The target is an N-acetyltransferase from bacteria; the binder is a 65-residue minibinder.

Target sequence: MHIRPATDTDIPQLVEVWERGSLIAHDFIPASYWRGQREAMAEQYLPAAETYVIVGSDGESPAGFLSLMDSRVAALFVEPEAQGRGLGRELLRHAMTLRDSLDLQVYQKNETAVQFYKRQGFVVTDNCTDPNTGEAEYVMAWSQQASG

Starting binder, the first reference: DREIIERAMEELRELARTEPERFAMAIQVRLRLSDGDYLLAAFFRRGELRFVLFNYDGKNRPPFQ

Computed backbone of the complex, before any changes:
Amino acid sequence: MHIRPATDTDIPQLVEVWERGSLIAHDFIPASYWRGQREAMAEQYLPAAETYVIVGSDGESPAGFLSLMDSRVAALFVEPEAQGRGLGRELLRHAMTLRDSLDLQVYQKNETAVQFYKRQGFVVTDNCTDPNTGEAEYVMAWSQQASG
Amino acid sequence: DREIIERAMEELRELARTEPERFAMAIQVRLRLSDGDYLLAAFFRRGELRFVLFNYDGKNRPPFQ
Repeated sequence: MHIRPATDTDIPQLVEVWERGSLIAHDFIPASYWRGQREAMAEQYLPAAETYVIVGSDGESPAGFLSLMDSRVAALFVEPEAQGRGLGRELLRHAMTLRDSLDLQVYQKNETAVQFYKRQGFVVTDNCTDPNTGEAEYVMAWSQQASG
Repeated sequence: DREIIERAMEELRELARTEPERFAMAIQVRLRLSDGDYLLAAFFRRGELRFVLFNYDGKNRPPFQ
């Protein structure tokens, strides 16, 4: 497994990874919300982000990805079949090499993700609400000083 | 607000014209607008320069997390 920048040819697979991951992790939000965002993900959000993919031995099929928007971890998704292998940690550690600090928003109901980020050294700094879904979120942050 | 966004877009169009290699990944610019902070992203999609404006605290947020 290794990490590389995403290319345009990755985008269809990244949309699939994101959608499958969202439907599983965010089952408290209607599936139609996630499915309705596919075109925007492919045409706007993924191209607008600084995205890194983690690929297997063939180097071509992404098993997961992380997207940055400035210091914000805007997305971190791993294929369900590839989860539990530390790939999310590898992607996040890569982002930590690129930034002095990182921040993110995560749904409070996504307890698995909240605990994952805490184990990686993120701390809760605030609460907010996603205005598109009405769901409560945590704001979490990490910095090199606190880790170092 | 519109003037701030239009000026940033103009600067990014000029950069895309003079230094297109800088757009191997999207270029992102922070903008302080009247109702909060935004991120303006500029990128090539199928050879066409495009712009997206994000506000993480409002409805123009990516549907990631």

Everything said here about structure and binding is computed, not measured at the bench.

Trial 1. Y56H and D57R together would impair recognition of the target. True?

Result: Not true; recognition is predicted to improve, and both mutations join the reference. These neighbors sit in a binder loop. Y56 rests against the target's M69 and R72; H56 keeps both contacts and adds hydrogen bonds to R72 and, through its backbone, to Q105. D57 has only marginal contact, whereas R57 forms a salt bridge with the target's D126. Swapping a negative charge for a positive one near an acid plausibly helps, but the pair is not separated here.

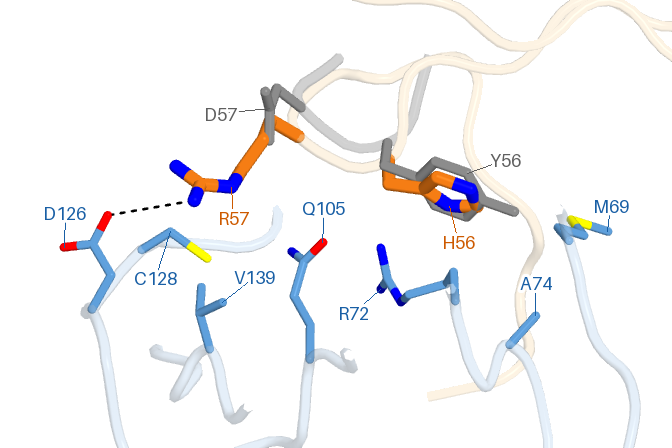
Close-up of Y56H and D57R, with the old side chains gray, the new ones orange and target residues including M69, R72, Q105 and D126 blue. Only one of the repeated predictions is pictured each time, with dashes for its possible hydrogen bonds; the text follows the consensus of the predictions, so the two can differ.

Trial 2. Would you be so kind as to tell me whether the F64P variant binds the target more tightly or more loosely than the reference does?

Result: More tightly, the prediction says, so P64 is carried forward. Position 64 lies in the loop at the binder's C-terminal end. F64 presses against the target's M41, A74 and A75; P64 touches Q105, Y107, D130 and E137 instead. Next door, the binder's Q65 gains a hydrogen bond to the backbone of V73. Proline's smaller side chain may suit this spot better, though the contacts alone do not settle it, since some near P63 and R61 are lost.

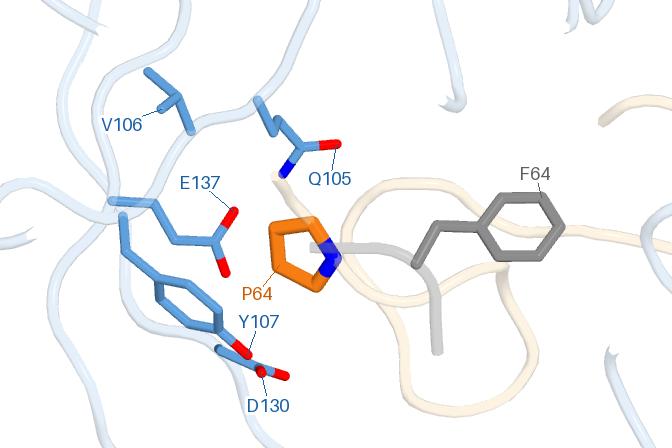
Close-up of F64P, the old binder laid onto the new pose, with the target's Q105, V106, Y107, D130 and E137.

Trial 3. Does H56F make this binder stickier to the target?

Result: Yes, stickier, by prediction, and F56 enters the reference. The ring still lies against the target's M69 and R72, and the backbone hydrogen bond to Q105 stays. Nothing new appears, and a few contacts elsewhere drop out, including one from the binder's Q28 to the backbone of L68. The contact list therefore does not explain the gain; a likely reason is that phenylalanine is less polar than histidine and better company for M69.

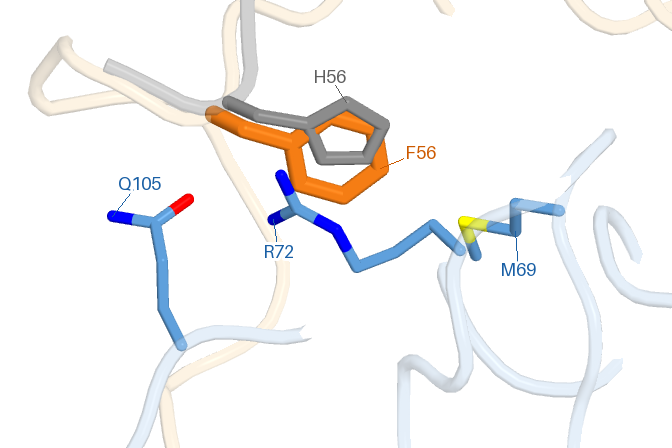
Close-up of H56F beside the target's M69, R72 and Q105.

Trial 4. Relative to the reference, would L39N plus Q65N be expected to raise or lower binding to the target?

Result: Lower it, most likely, so neither mutation is kept. L39, on a binder strand, touches the target's M69; N39 holds no lasting contact. At the C-terminus, N65 keeps hydrogen bonds to the target's backbone, including V73, Q105 and Y107, but loses Q65's contacts with Y117. Putting a polar side chain opposite nonpolar M69 is a plausible cost, yet this trial cannot divide the blame.

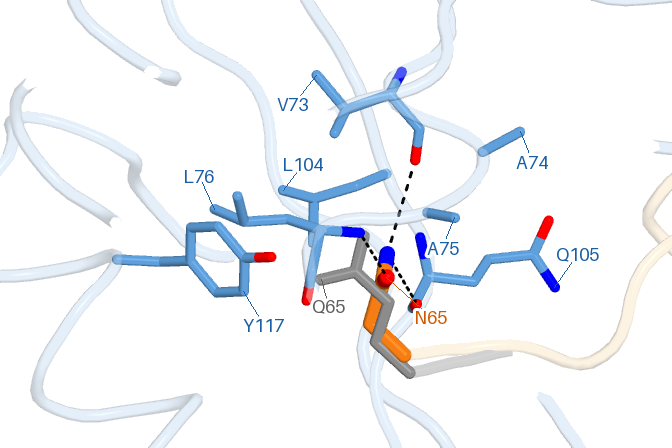
Close-up of Q65N, with target residues including V73, L76, Q105 and Y117.

Trial 5. Do A26P, F54V and Q65N together strengthen or weaken the complex with the target?

Result: They strengthen it, according to the prediction, and all three are carried forward. In a loop, P26 keeps A26's contact with the target's A48 and adds A49. On a strand, V54 gives up F54's firm contacts with A48 and M69, while nearby V52 gains Y45 and A48. N65 keeps hydrogen bonds to the backbone of V73, Q105 and Y107 and adds one to L76. No single mutation can claim the gain. Still, Q65N now sits in an improved design, which shifts suspicion for trial 4 toward L39N without proving it.

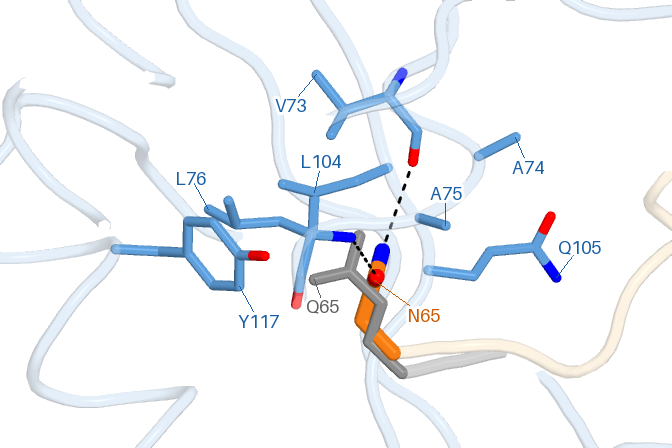
Close-up of Q65N in the A26P, F54V, Q65N variant, with target residues including V73, L76, Q105 and Y117.

Trial 6. Q28R, F56Y and N65M together would impair recognition of the target. True?

Result: True; recognition is predicted to be badly impaired, and the reference stands. The binder shifts on the target. R28 loses Q28's hydrogen bonds to the backbone of L68 and D70, though it keeps the one to A48. Y56 moves its backbone hydrogen bond from Q105 to R72, and M65 trades all of N65's hydrogen bonds for contact with F77. Methionine's side chain cannot hydrogen-bond as asparagine's does, which may contribute, but three changes at once leave the cause open.

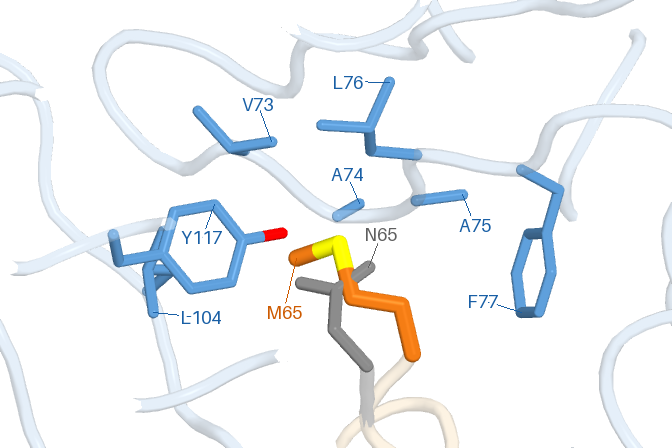
Close-up of N65M, with target residues including V73, A75, L76, F77 and Y117.

Trial 7. Would you be so kind as to tell me whether the R30H variant binds the target more tightly or more loosely than the reference does?

Result: Neither; it is predicted to bind about as well, and R30 stays. On its strand, R30 forms a salt bridge with the target's D70. H30 still touches D70 and replaces the salt bridge with a hydrogen bond. Keeping a polar partner for this acid is probably enough to hold the balance.

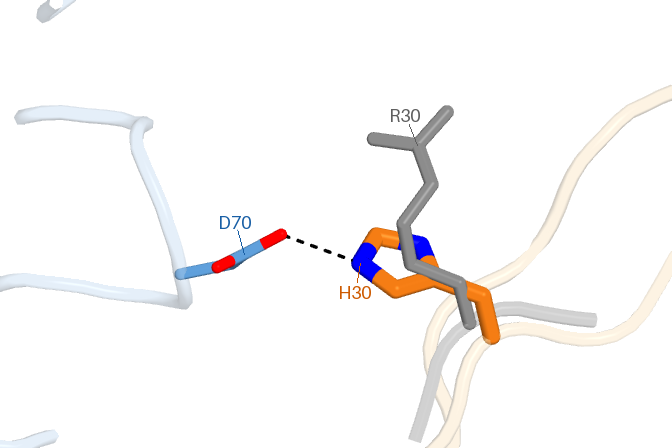
Close-up of R30H beside the target's D70.

Trial 8. Does the combination of R30F, L39I and N65I make this binder stickier to the target?

Result: No, less sticky, by prediction, and none of the three is kept. F30 loses its hold on the target's D70, while I39 still touches M69 as L39 does. I65 gives up the hydrogen bonds to V73, L76, Q105 and Y107 for nonpolar contacts with A74, A75, L104 and Y117, plus a backbone hydrogen bond to H26. An uncharged, nonpolar residue facing D70 is a poor match, but the shares of F30 and I65 cannot be told apart.

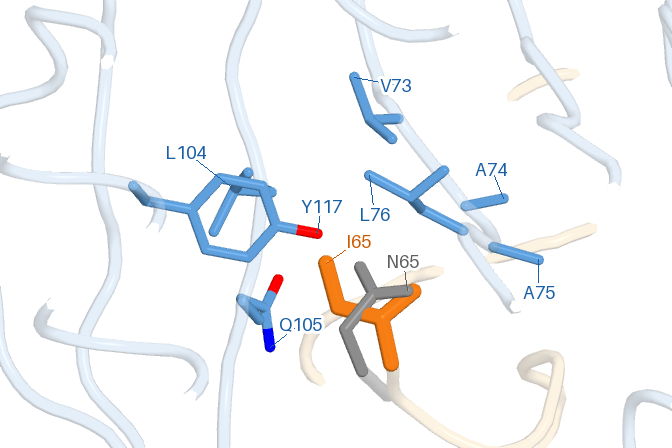
Close-up of N65I, with target residues including A74, A75, L104 and Y117.

Trial 9. Relative to the reference, would V52L plus N65D be expected to raise or lower binding to the target?

Result: Lower it, most likely, and by a wide margin; the reference is unchanged. L52 keeps V52's contacts with the target's Y45 and A48 but loses Q44. D65 keeps none of N65's contacts, and the whole binder shifts, breaking R57's salt bridge with D126. The negative charge brought in at position 65 may be unwelcome there, though V52L is not ruled out.

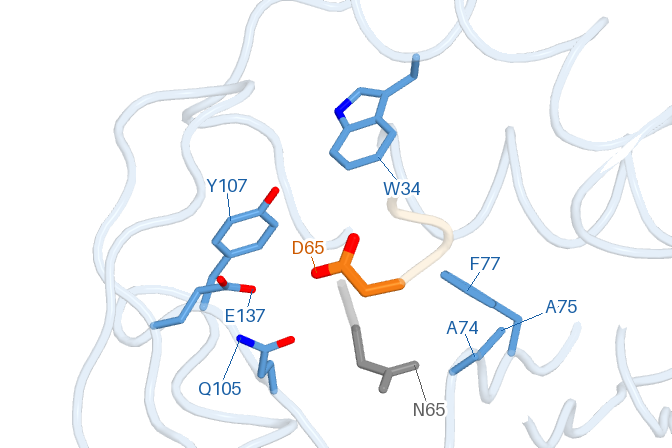
Close-up of N65D, with target residues including A75, Q105, Y107 and E137.

Trial 10. Do F56I and R57H together strengthen or weaken the complex with the target?

Result: They weaken it, the prediction says, and neither is adopted. I56 loses F56's contacts with the target's M69 and R72, and its backbone hydrogen bond goes to R72 instead of Q105. H57 loses the salt bridge with D126. Losing the aromatic ring and the arginine's full charge could each matter; the trial does not say which counts more.

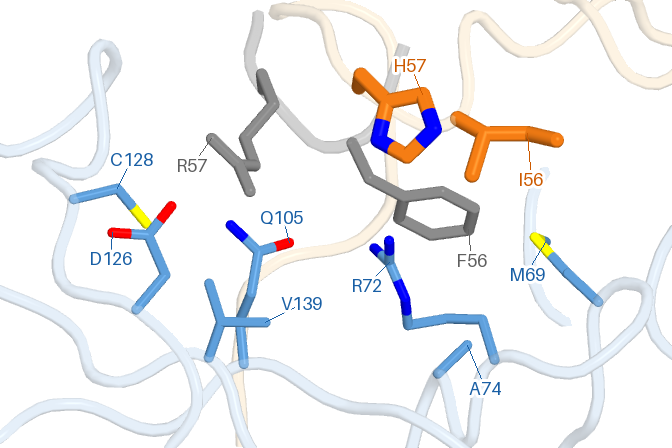
Close-up of F56I and R57H, with target residues including M69, R72, Q105 and D126.

Trial 11. R46N would impair recognition of the target. True?

Result: Not true; recognition is predicted to stay steady, and R46 remains. In its loop, R46 forms a salt bridge with the target's E43, and N46 makes no lasting contact. The likely reason is backup: the binder's R45 and R50 also pair with E43.

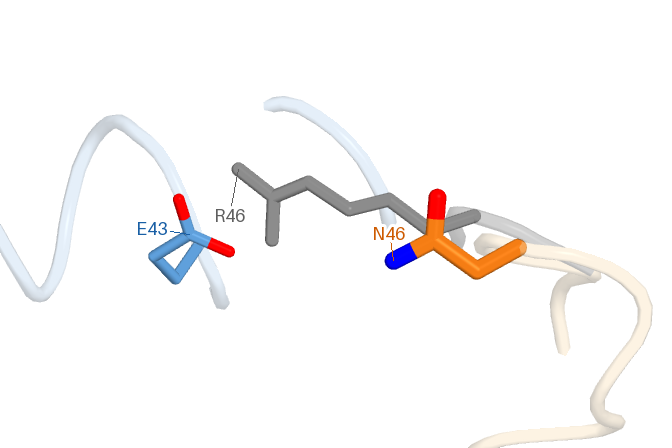
Close-up of R46N near the target's E43.

Trial 12. Would you be so kind as to tell me whether the R50K variant binds the target more tightly or more loosely than the reference does?

Result: Neither; the prediction puts it about level, and R50 remains. On its strand, R50 pairs with the target's E43; K50, though still positive, does not. Meanwhile the binder's R45 gains a salt bridge with the target's D8. With other arginines close to this acidic patch, one lost pairing probably costs little.

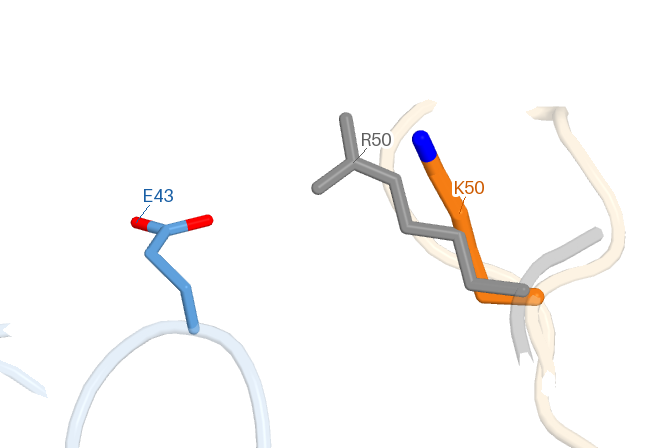
Close-up of R50K near the target's E43.

Trial 13. Does P62D make this binder stickier to the target?

Result: No, far less sticky, by prediction, so P62 stays. This loop proline rests against the target's Y45 and M69. D62 has no lasting contact, the binder shifts, and F56 loses both M69 and R72. A charged side chain is a poor replacement for a nonpolar one against M69, which probably explains much of the damage.

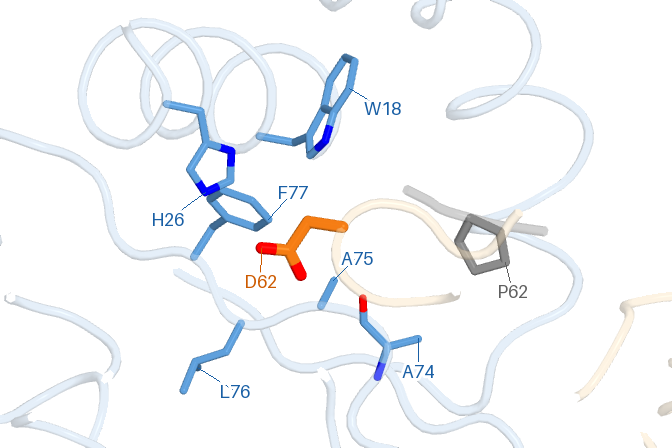
Close-up of P62D, the old binder laid onto the new pose, with target residues including W18, H26, A75 and F77.

Trial 14. Relative to the reference, would K59Q be expected to raise or lower binding to the target?

Result: Lower it, most likely, and heavily; K59 is retained. In its loop, K59 touches the target's P131 and N132 and makes a backbone hydrogen bond to N132. Q59 has none of these, and F56 loses M69 and its hydrogen bond to Q105. Glutamine lacks lysine's positive charge, but K59 shows no salt bridge, so the size of the drop is not fully explained.

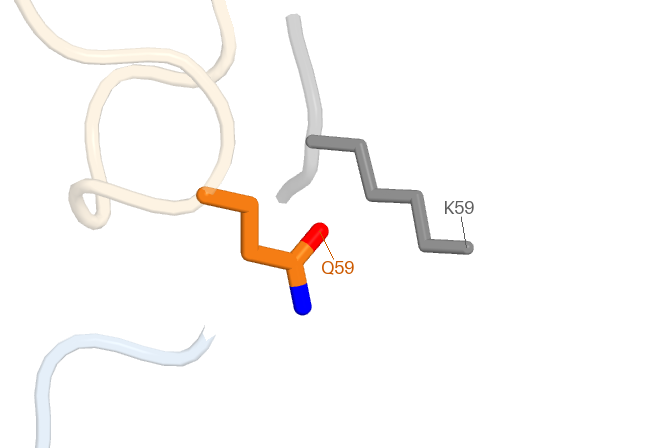
Close-up of K59Q, the old binder laid onto the new pose, with no target residue near enough to be drawn.

Trial 15. Does A24S strengthen or weaken the complex with the target?

Result: It does neither, according to the prediction, and A24 stays. This loop position has no lasting contact with the target before or after. Such a small change away from the interface would be expected to matter little, even though N60's hydrogen bond to Y45 and N65's contact with A75 drop out.

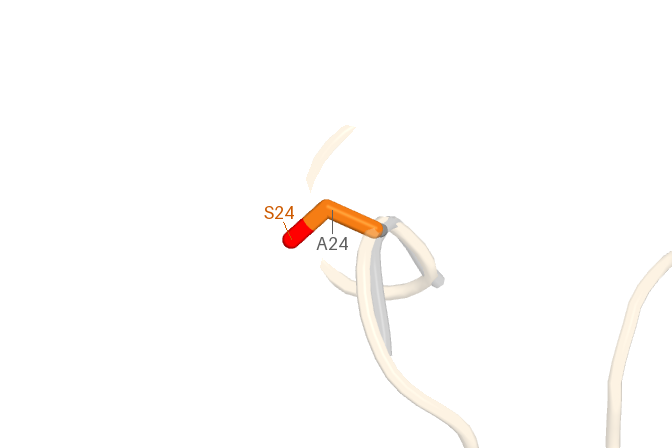
Close-up of A24S, with no target residue near enough to be drawn.

Trial 16. F56L would impair recognition of the target. True?

Result: True; recognition is predicted to be impaired, and F56 is kept. L56 still touches the target's M69 and R72 but loses the backbone hydrogen bond to Q105, and R57 loses its salt bridge with D126. Leucine is nonpolar like phenylalanine but has no aromatic ring, so the ring itself probably matters here.

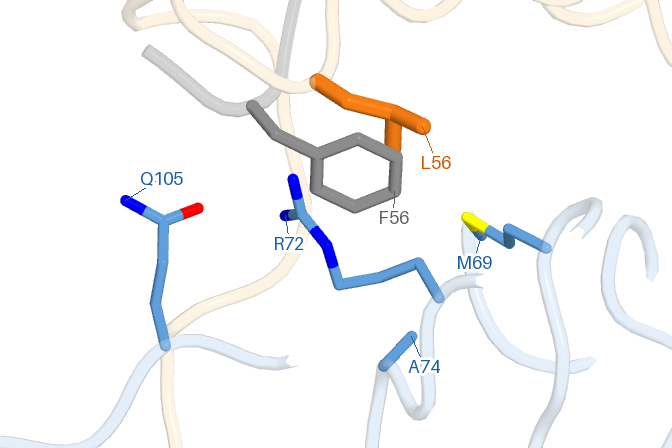
Close-up of F56L, with the target's M69, R72, A74 and Q105.

The best design overall is therefore the one from trial 5, predicted to be far better than the start.

Final binder: DREIIERAMEELRELARTEPERFAMPIQVRLRLSDGDYLLAAFFRRGELRFVLVNFRGKNRPPPN

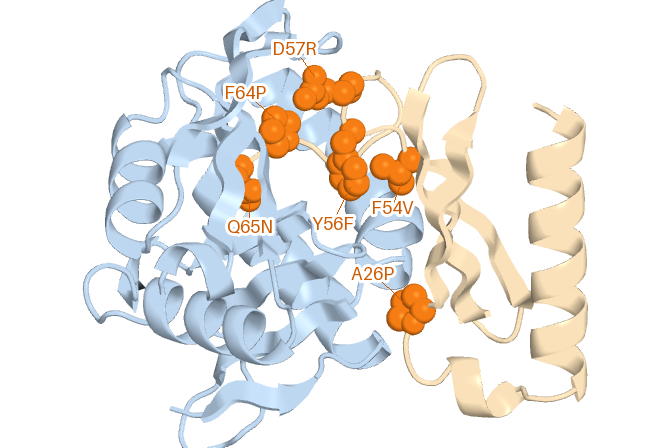
The whole final complex, target pale blue and binder pale orange, with side chains that differ from the start shown as orange spheres.

So what does this target want from a binder? The predictions favor a nonpolar aromatic at position 56, against M69 and R72: phenylalanine beats histidine and leucine in direct comparisons. They favor proline at 62, where a charge is costly, and at 64, where it beats phenylalanine. Lysine at 59 is worth keeping, even if the reason is unclear. Arginine at 57 suits acidic D126, though it was only ever changed along with 56. At 65, asparagine's hydrogen bonds to the target's backbone look valuable; methionine, isoleucine and aspartate all appear in weaker designs, but never alone. Leucine at 39 fits M69, and asparagine there is suspect. Near D70, position 30 tolerates arginine or histidine, while phenylalanine is doubtful. Around E43, positive charge at 45, 46 and 50 seems to be shared, so a single loss at 46 or 50 is tolerated.